Tuning an antibody against a bacterial DUF4359 protein

The target is a bacterial protein containing a DUF4359 domain, and the sequence used may be just one domain of it. The site consists mainly of a helix rich in charged residues and a nearby loop.

Target sequence: MLAIALGGLVLAATAAEASSPDAWAKHEKEVISSCLKTSGLRNAQPVGKIVNFADDVGYDALLVRGNYPQAQMNNQVGQSLCLFNRKTRKAYTSEANQLKQPSTQSSQR

The starting binder, an antibody Fv: VH: QVQLVQSGAEVKKPGASVKVSCKASGYNFIIYLINWVRQAPGQGLEWMGWIFSYSGRTNYAQKVQGRVTMTADTSTSTAYMDLRSLRSDDTAVYYCARIDLSDVSDDDDDDDVWGQGTTVTVSS VL: DIVMTQTPLSLSVTPGQPASISCKSSQSLVDGSGNTELYWYLQKPGQPPQLLIYEASNRASGVPDRFSGSGSGTDFTLKISRVEAEDVGIYYCMQTLQAPYTFGQGTKVEIK

Residues are numbered sequentially along each chain, not by an antibody scheme. All structures here are computed, so every effect on binding is a prediction rather than a measurement. The starting design is the first running best.

1. Do asparagine in place of heavy-chain Tyr32, valine in place of heavy-chain Phe52 and glutamate in place of light-chain Gly32 confer improved recognition of the target? No, predicted recognition worsens greatly. Phe52, in CDR-H2, lies against the target's Ala25, Glu28 and Lys29, whereas the smaller valine only grazes the first two. Asn32 trades tyrosine's packing on target Lys29 for a hydrogen bond, and Glu32 finds no steady partner. Lost packing probably costs more than new hydrogen bonds repay.

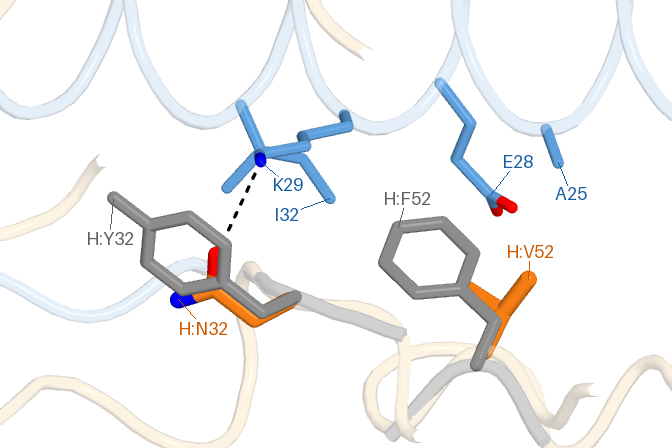
Valine replacing heavy-chain Phe52 and asparagine replacing Tyr32, with old side chains gray, new ones orange, and target Ala25, Glu28, Lys29 and Ile32 blue. Only one of the repeated predictions is pictured each time, with dashes for its possible hydrogen bonds; the text follows the consensus of the predictions, so the two can differ.

2. Would lysine in place of heavy-chain Arg57, glutamate in place of heavy-chain Asp100 and tyrosine in place of light-chain Glu37 make the binder better? Probably not; predicted binding looks about the same. Lys57 gains a salt bridge to target Glu28, and Glu100 keeps the one to target Lys29. Both light-chain bridges to target Lys26, from Glu37 and Asp31, disappear. Gains and losses may cancel.

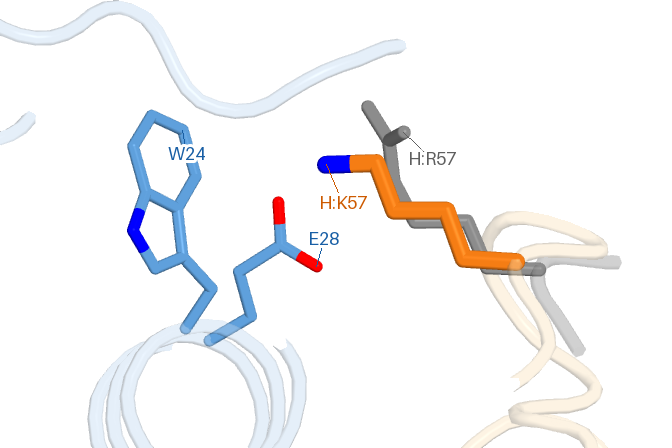
Lysine replacing heavy-chain Arg57, beside target Trp24 and Glu28.

3. Do tyrosine in place of heavy-chain Asn28 and tryptophan in place of heavy-chain Asp100 improve binding, or are they a liability? Together they are a large predicted liability. Asn28 hydrogen-bonds to target Gln45, and Asp100 pairs with target Lys29. Bulky rings may fit these polar spots poorly, but the model cannot place this design reliably, so the new contacts are unknown.

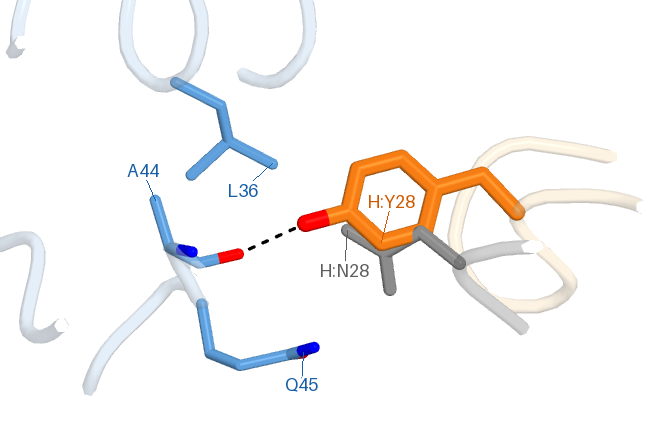
Tyrosine replacing heavy-chain Asn28, near target Leu36, Ala44 and Gln45.

4. Does the design with proline in place of heavy-chain Tyr54 and tyrosine in place of heavy-chain Leu101 bind less well than the running best? Yes, far less well in the prediction. Tyr54 packs against the target's Ile32 and Pro46 and hydrogen-bonds to the backbone of its Gly48 and Ile50. Proline has neither that reach nor a hydroxyl. Leu101 only brushes target Lys26, making Tyr54 the likelier loss, though no dependable complex emerges to check.

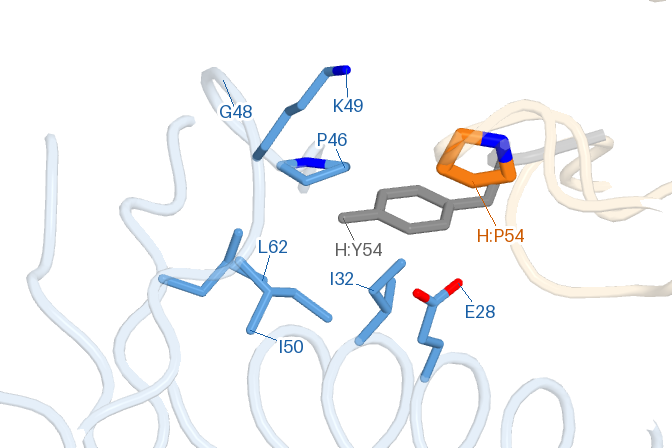
Proline replacing heavy-chain Tyr54, with target Ile32, Pro46, Gly48 and Ile50.

5. With serine in place of heavy-chain Asn28, leucine in place of light-chain Gly32 and tyrosine in place of light-chain Ser33, is binding tightened or loosened? Loosened, by the look of the model. Ser28 keeps the hydrogen bond to target Gln45, while in CDR-L1 Leu32 skims target Ala13 and Tyr33 rests on target Arg89. The antibody shifts, gaining some contacts but losing both salt bridges to target Lys26 and the bond from heavy-chain Asn59 to target Asp22. Added bulk at the edge may unsettle the center.

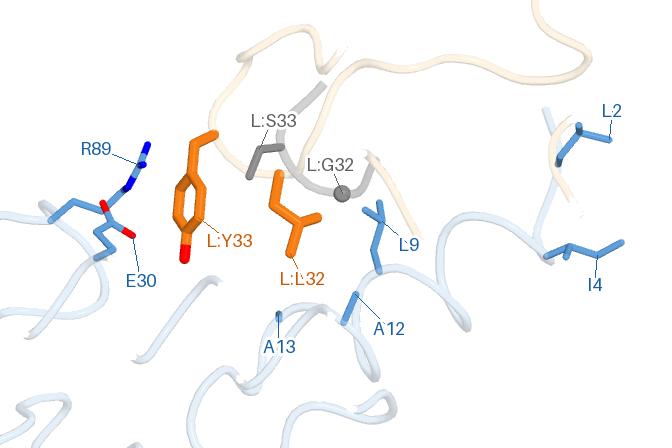
Tyrosine replacing light-chain Ser33 and leucine replacing Gly32, with target residues including Ala13 and Arg89.

6. Do valine in place of heavy-chain Leu101, tryptophan in place of light-chain Asp31 and leucine in place of light-chain Ala99 improve recognition? No, it is predicted to worsen sharply. Asp31 forms a salt bridge with target Lys26, which tryptophan cannot do. Ala99 bonds through its backbone to target Asp22, where a larger side chain might crowd. With no trustworthy placement of the antibody, the cause stays open.

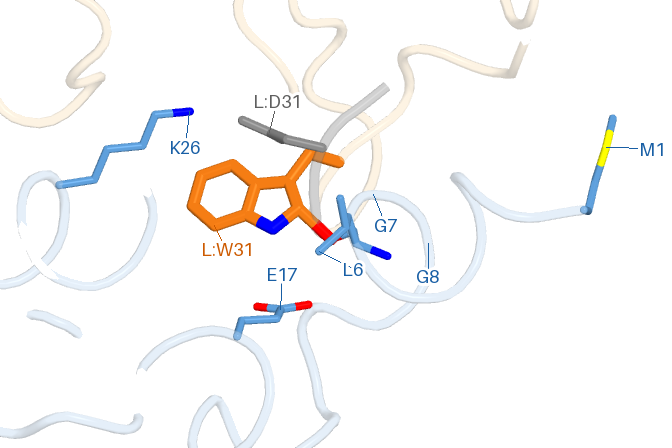
Tryptophan replacing light-chain Asp31, near target Glu17 and Lys26.

7. Would serine in place of Asn28, tyrosine in place of Ser55 and phenylalanine in place of Leu101, all heavy-chain, make the binder better? Probably not; the prediction looks much worse. Ser55 and Leu101 make only glancing contact with the target's Glu28 and Lys26, respectively. Since Ser28 keeps its hydrogen bond in design 5, the two new rings are the likelier trouble, but the modeled complex is too uncertain to show why.

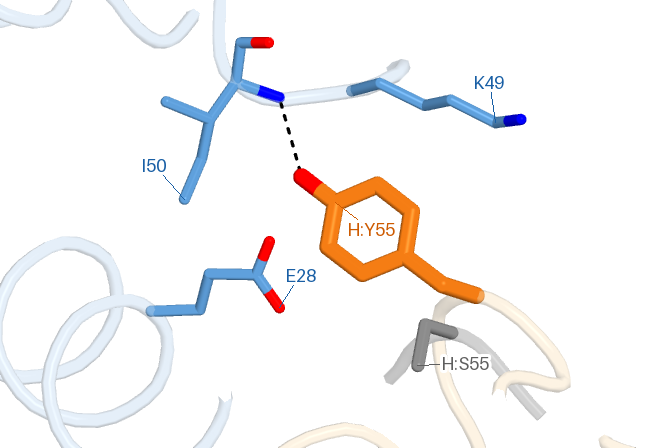
Tyrosine replacing heavy-chain Ser55, near target Glu28, Lys49 and Ile50.

8. Do histidine in place of heavy-chain Tyr54 and arginine in place of heavy-chain Asp100 improve binding, or are they a liability? They are a liability, as modeled. The shorter histidine still packs on the target's Ile32 and Pro46 and bonds to its Gly48, but misses its Ile50. Arg100 gives up the salt bridge to target Lys29, whose positive charge it shares. The antibody also shifts, pulling heavy-chain Phe52 off target Ala25. Either mutation could be responsible.

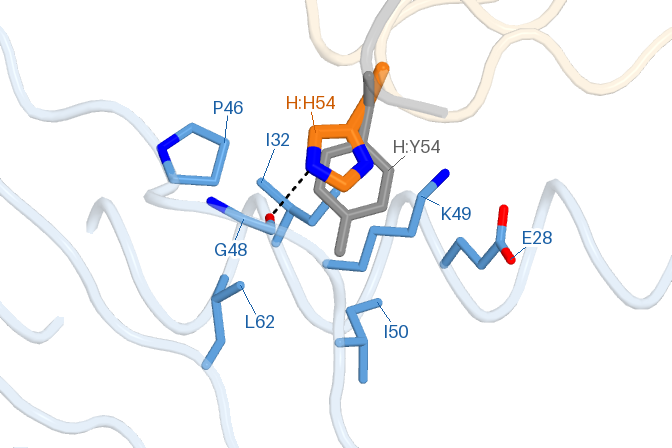
Histidine replacing heavy-chain Tyr54, with target Ile32, Pro46, Gly48, Lys49 and Ile50.

9. Does the design with valine in place of Ile31, histidine in place of Tyr32 and proline in place of Ser105, all heavy-chain, bind less well than the running best? No, it is predicted to bind better. Val31 preserves the packing on target Ile32, while His32 touches target Lys29 more lightly than tyrosine does. Ser105 has no steady contact, but Pro105 packs on the target's Glu30 and Arg89, and heavy-chain Val104 joins it on Glu30. Proline may steady CDR-H3, though no mutation is tested alone. All three carry forward in the new running best.

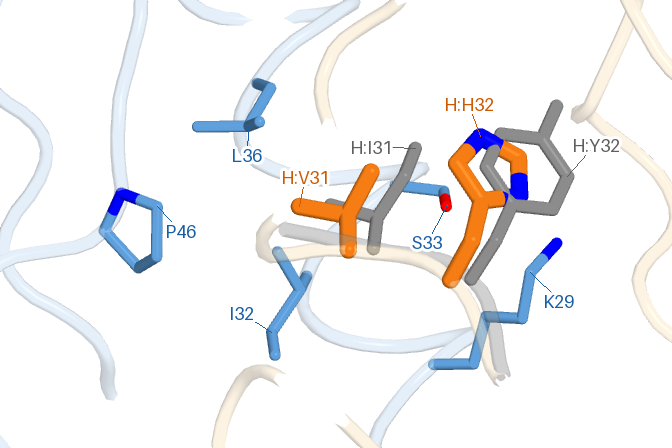
Valine replacing heavy-chain Ile31 and histidine replacing Tyr32, near target Lys29, Ile32 and Pro46.

10. With isoleucine in place of Val31, leucine in place of Phe52 and glutamate in place of Asp100, all heavy-chain, is binding tightened or loosened? Greatly loosened, going by the prediction. Ile31 and Glu100 retain their predecessors' contacts with the target's Ile32 and Lys29. Leu52 covers target Ala25 and Glu28 but no longer reaches Lys29. As in design 1, this suggests that a flat ring suits the helix better than a branched side chain.

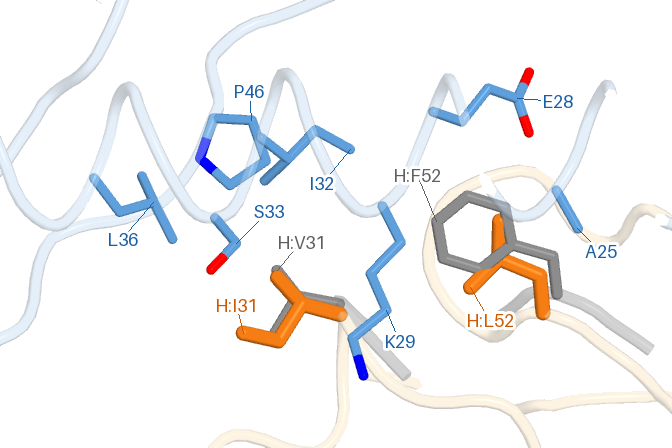
Leucine replacing heavy-chain Phe52 and isoleucine replacing Val31, near target Ala25, Glu28, Lys29 and Ile32.

11. Do phenylalanine in place of heavy-chain Ser102 and arginine in place of light-chain Leu97 confer improved recognition? Yes, predicted recognition improves. Where serine has no steady partner, Phe102 in CDR-H3 packs on the target's Asp22, Ala25 and Lys26. Even charged residues offer carbon surface for a ring to cover. Position 97 has no lasting contact before or after, so the ring is the likelier contributor. The gain comes despite lost salt bridges, from heavy-chain Asp100 to target Lys29 and from light-chain Glu37 to target Lys26. Both mutations join the running best.

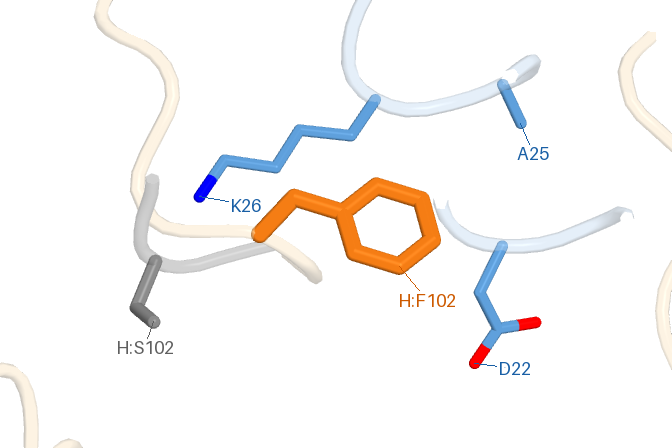
Phenylalanine replacing heavy-chain Ser102, beside target Asp22, Ala25 and Lys26.

12. Would arginine in place of both heavy-chain Phe52 and heavy-chain Asp100 make the binder better? Probably not; predicted binding looks far worse. Arg52 forms a salt bridge with target Glu28 but leaves target Ala25, and position 100 now has no steady contact either way. Heavy-chain Val31 and His32 lose the hydrogen bonds they make to target Lys29 in the running best, and Val31 leaves target Ile32. New charge pairs apparently cannot make up for that disrupted fit.

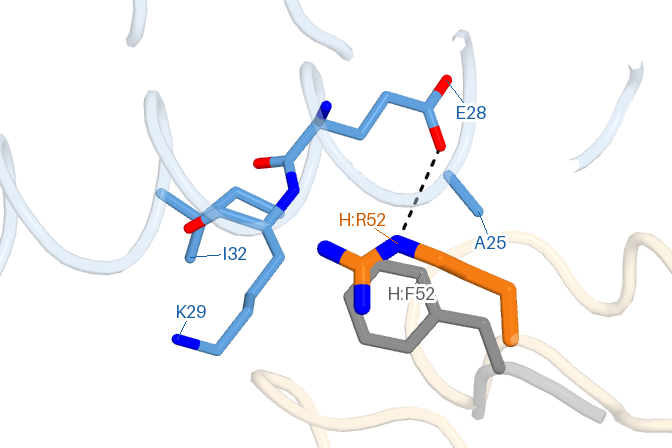
Arginine replacing heavy-chain Phe52, with target Ala25, Glu28, Lys29 and Ile32.

13. Do tyrosine in place of His32, leucine in place of Phe102 and aspartate in place of Pro105, all heavy-chain, improve binding, or are they a liability? The prediction makes them a serious liability. Leu102 packs on the target's Lys26 and Lys29 but abandons its Asp22 and Ala25. Tyr32 packs on target Lys29 instead of hydrogen-bonding, and heavy-chain Val31 loses its backbone bond there too. Pro105 no longer holds a steady contact in the running best, nor does Asp105, so any effect there is probably indirect.

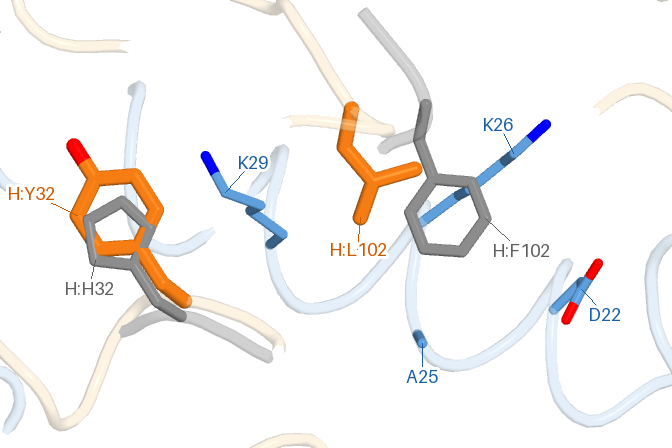
Leucine replacing heavy-chain Phe102 and tyrosine replacing His32, near target Asp22, Ala25, Lys26 and Lys29.

14. Does the design with glutamine in place of heavy-chain Leu101 and asparagine in place of light-chain Thr36 bind less well than the running best? No, about as well, as computed. Leu101 only grazes target Lys29, and Gln101, Thr36 and Asn36 make no steady contact. There seems little to gain or lose, and the running best stands.

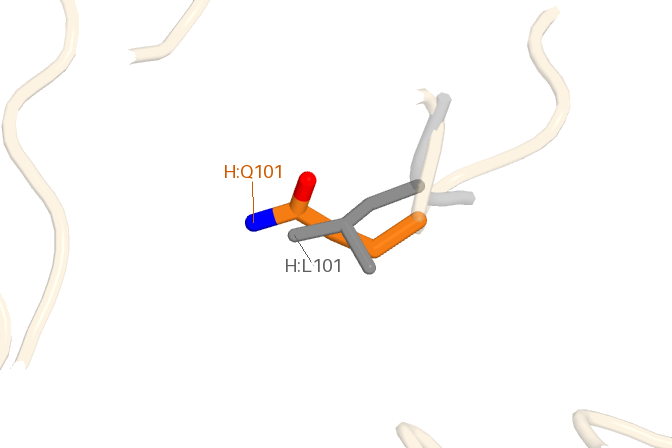
Glutamine replacing heavy-chain Leu101, with no target residue close enough to draw.

The overall best is design 11, carrying heavy-chain Val31, His32, Phe102 and Pro105 and light-chain Arg97. It is predicted to bind far better than the start, with a confidently modeled interface.

Final sequence: VH: QVQLVQSGAEVKKPGASVKVSCKASGYNFIVHLINWVRQAPGQGLEWMGWIFSYSGRTNYAQKVQGRVTMTADTSTSTAYMDLRSLRSDDTAVYYCARIDLFDVPDDDDDDDVWGQGTTVTVSS VL: DIVMTQTPLSLSVTPGQPASISCKSSQSLVDGSGNTELYWYLQKPGQPPQLLIYEASNRASGVPDRFSGSGSGTDFTLKISRVEAEDVGIYYCMQTRQAPYTFGQGTKVEIK

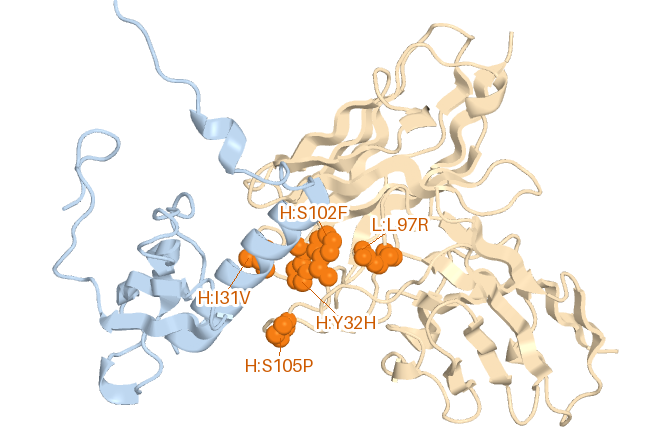
The final complex, target pale blue and binder pale orange, with side chains that differ from the start as orange spheres.

The predictions favor aromatic rings laid along the target's helix: heavy-chain Trp50 over its Pro21, Asp22 and Ala25, Phe52 over its Ala25, Glu28 and Lys29, and Phe102 over its Asp22, Ala25 and Lys26. Heavy-chain Tyr54 supplies both a ring for target Ile32 and a hydroxyl suited to the adjacent loop's backbone.

Around these, the favored design places hydrogen-bonding partners: heavy-chain Asn59 and light-chain Tyr101 for target Asp22, heavy-chain Ser55 for target Glu28, heavy-chain His32 and the Val31 backbone for target Lys29, and heavy-chain Asn28 for target Gln45. Heavy-chain Arg57 pairs with target Glu28, and compact heavy-chain Val31 and Val104 add nonpolar packing.

Although mutations are always tested in groups, the predictions argue against replacing the rings at heavy-chain 52, 54 and 102, putting arginine or tryptophan at heavy-chain 100, or adding bulk to light-chain 31 to 33. On this charged helix, they favor close packing over extra salt bridges.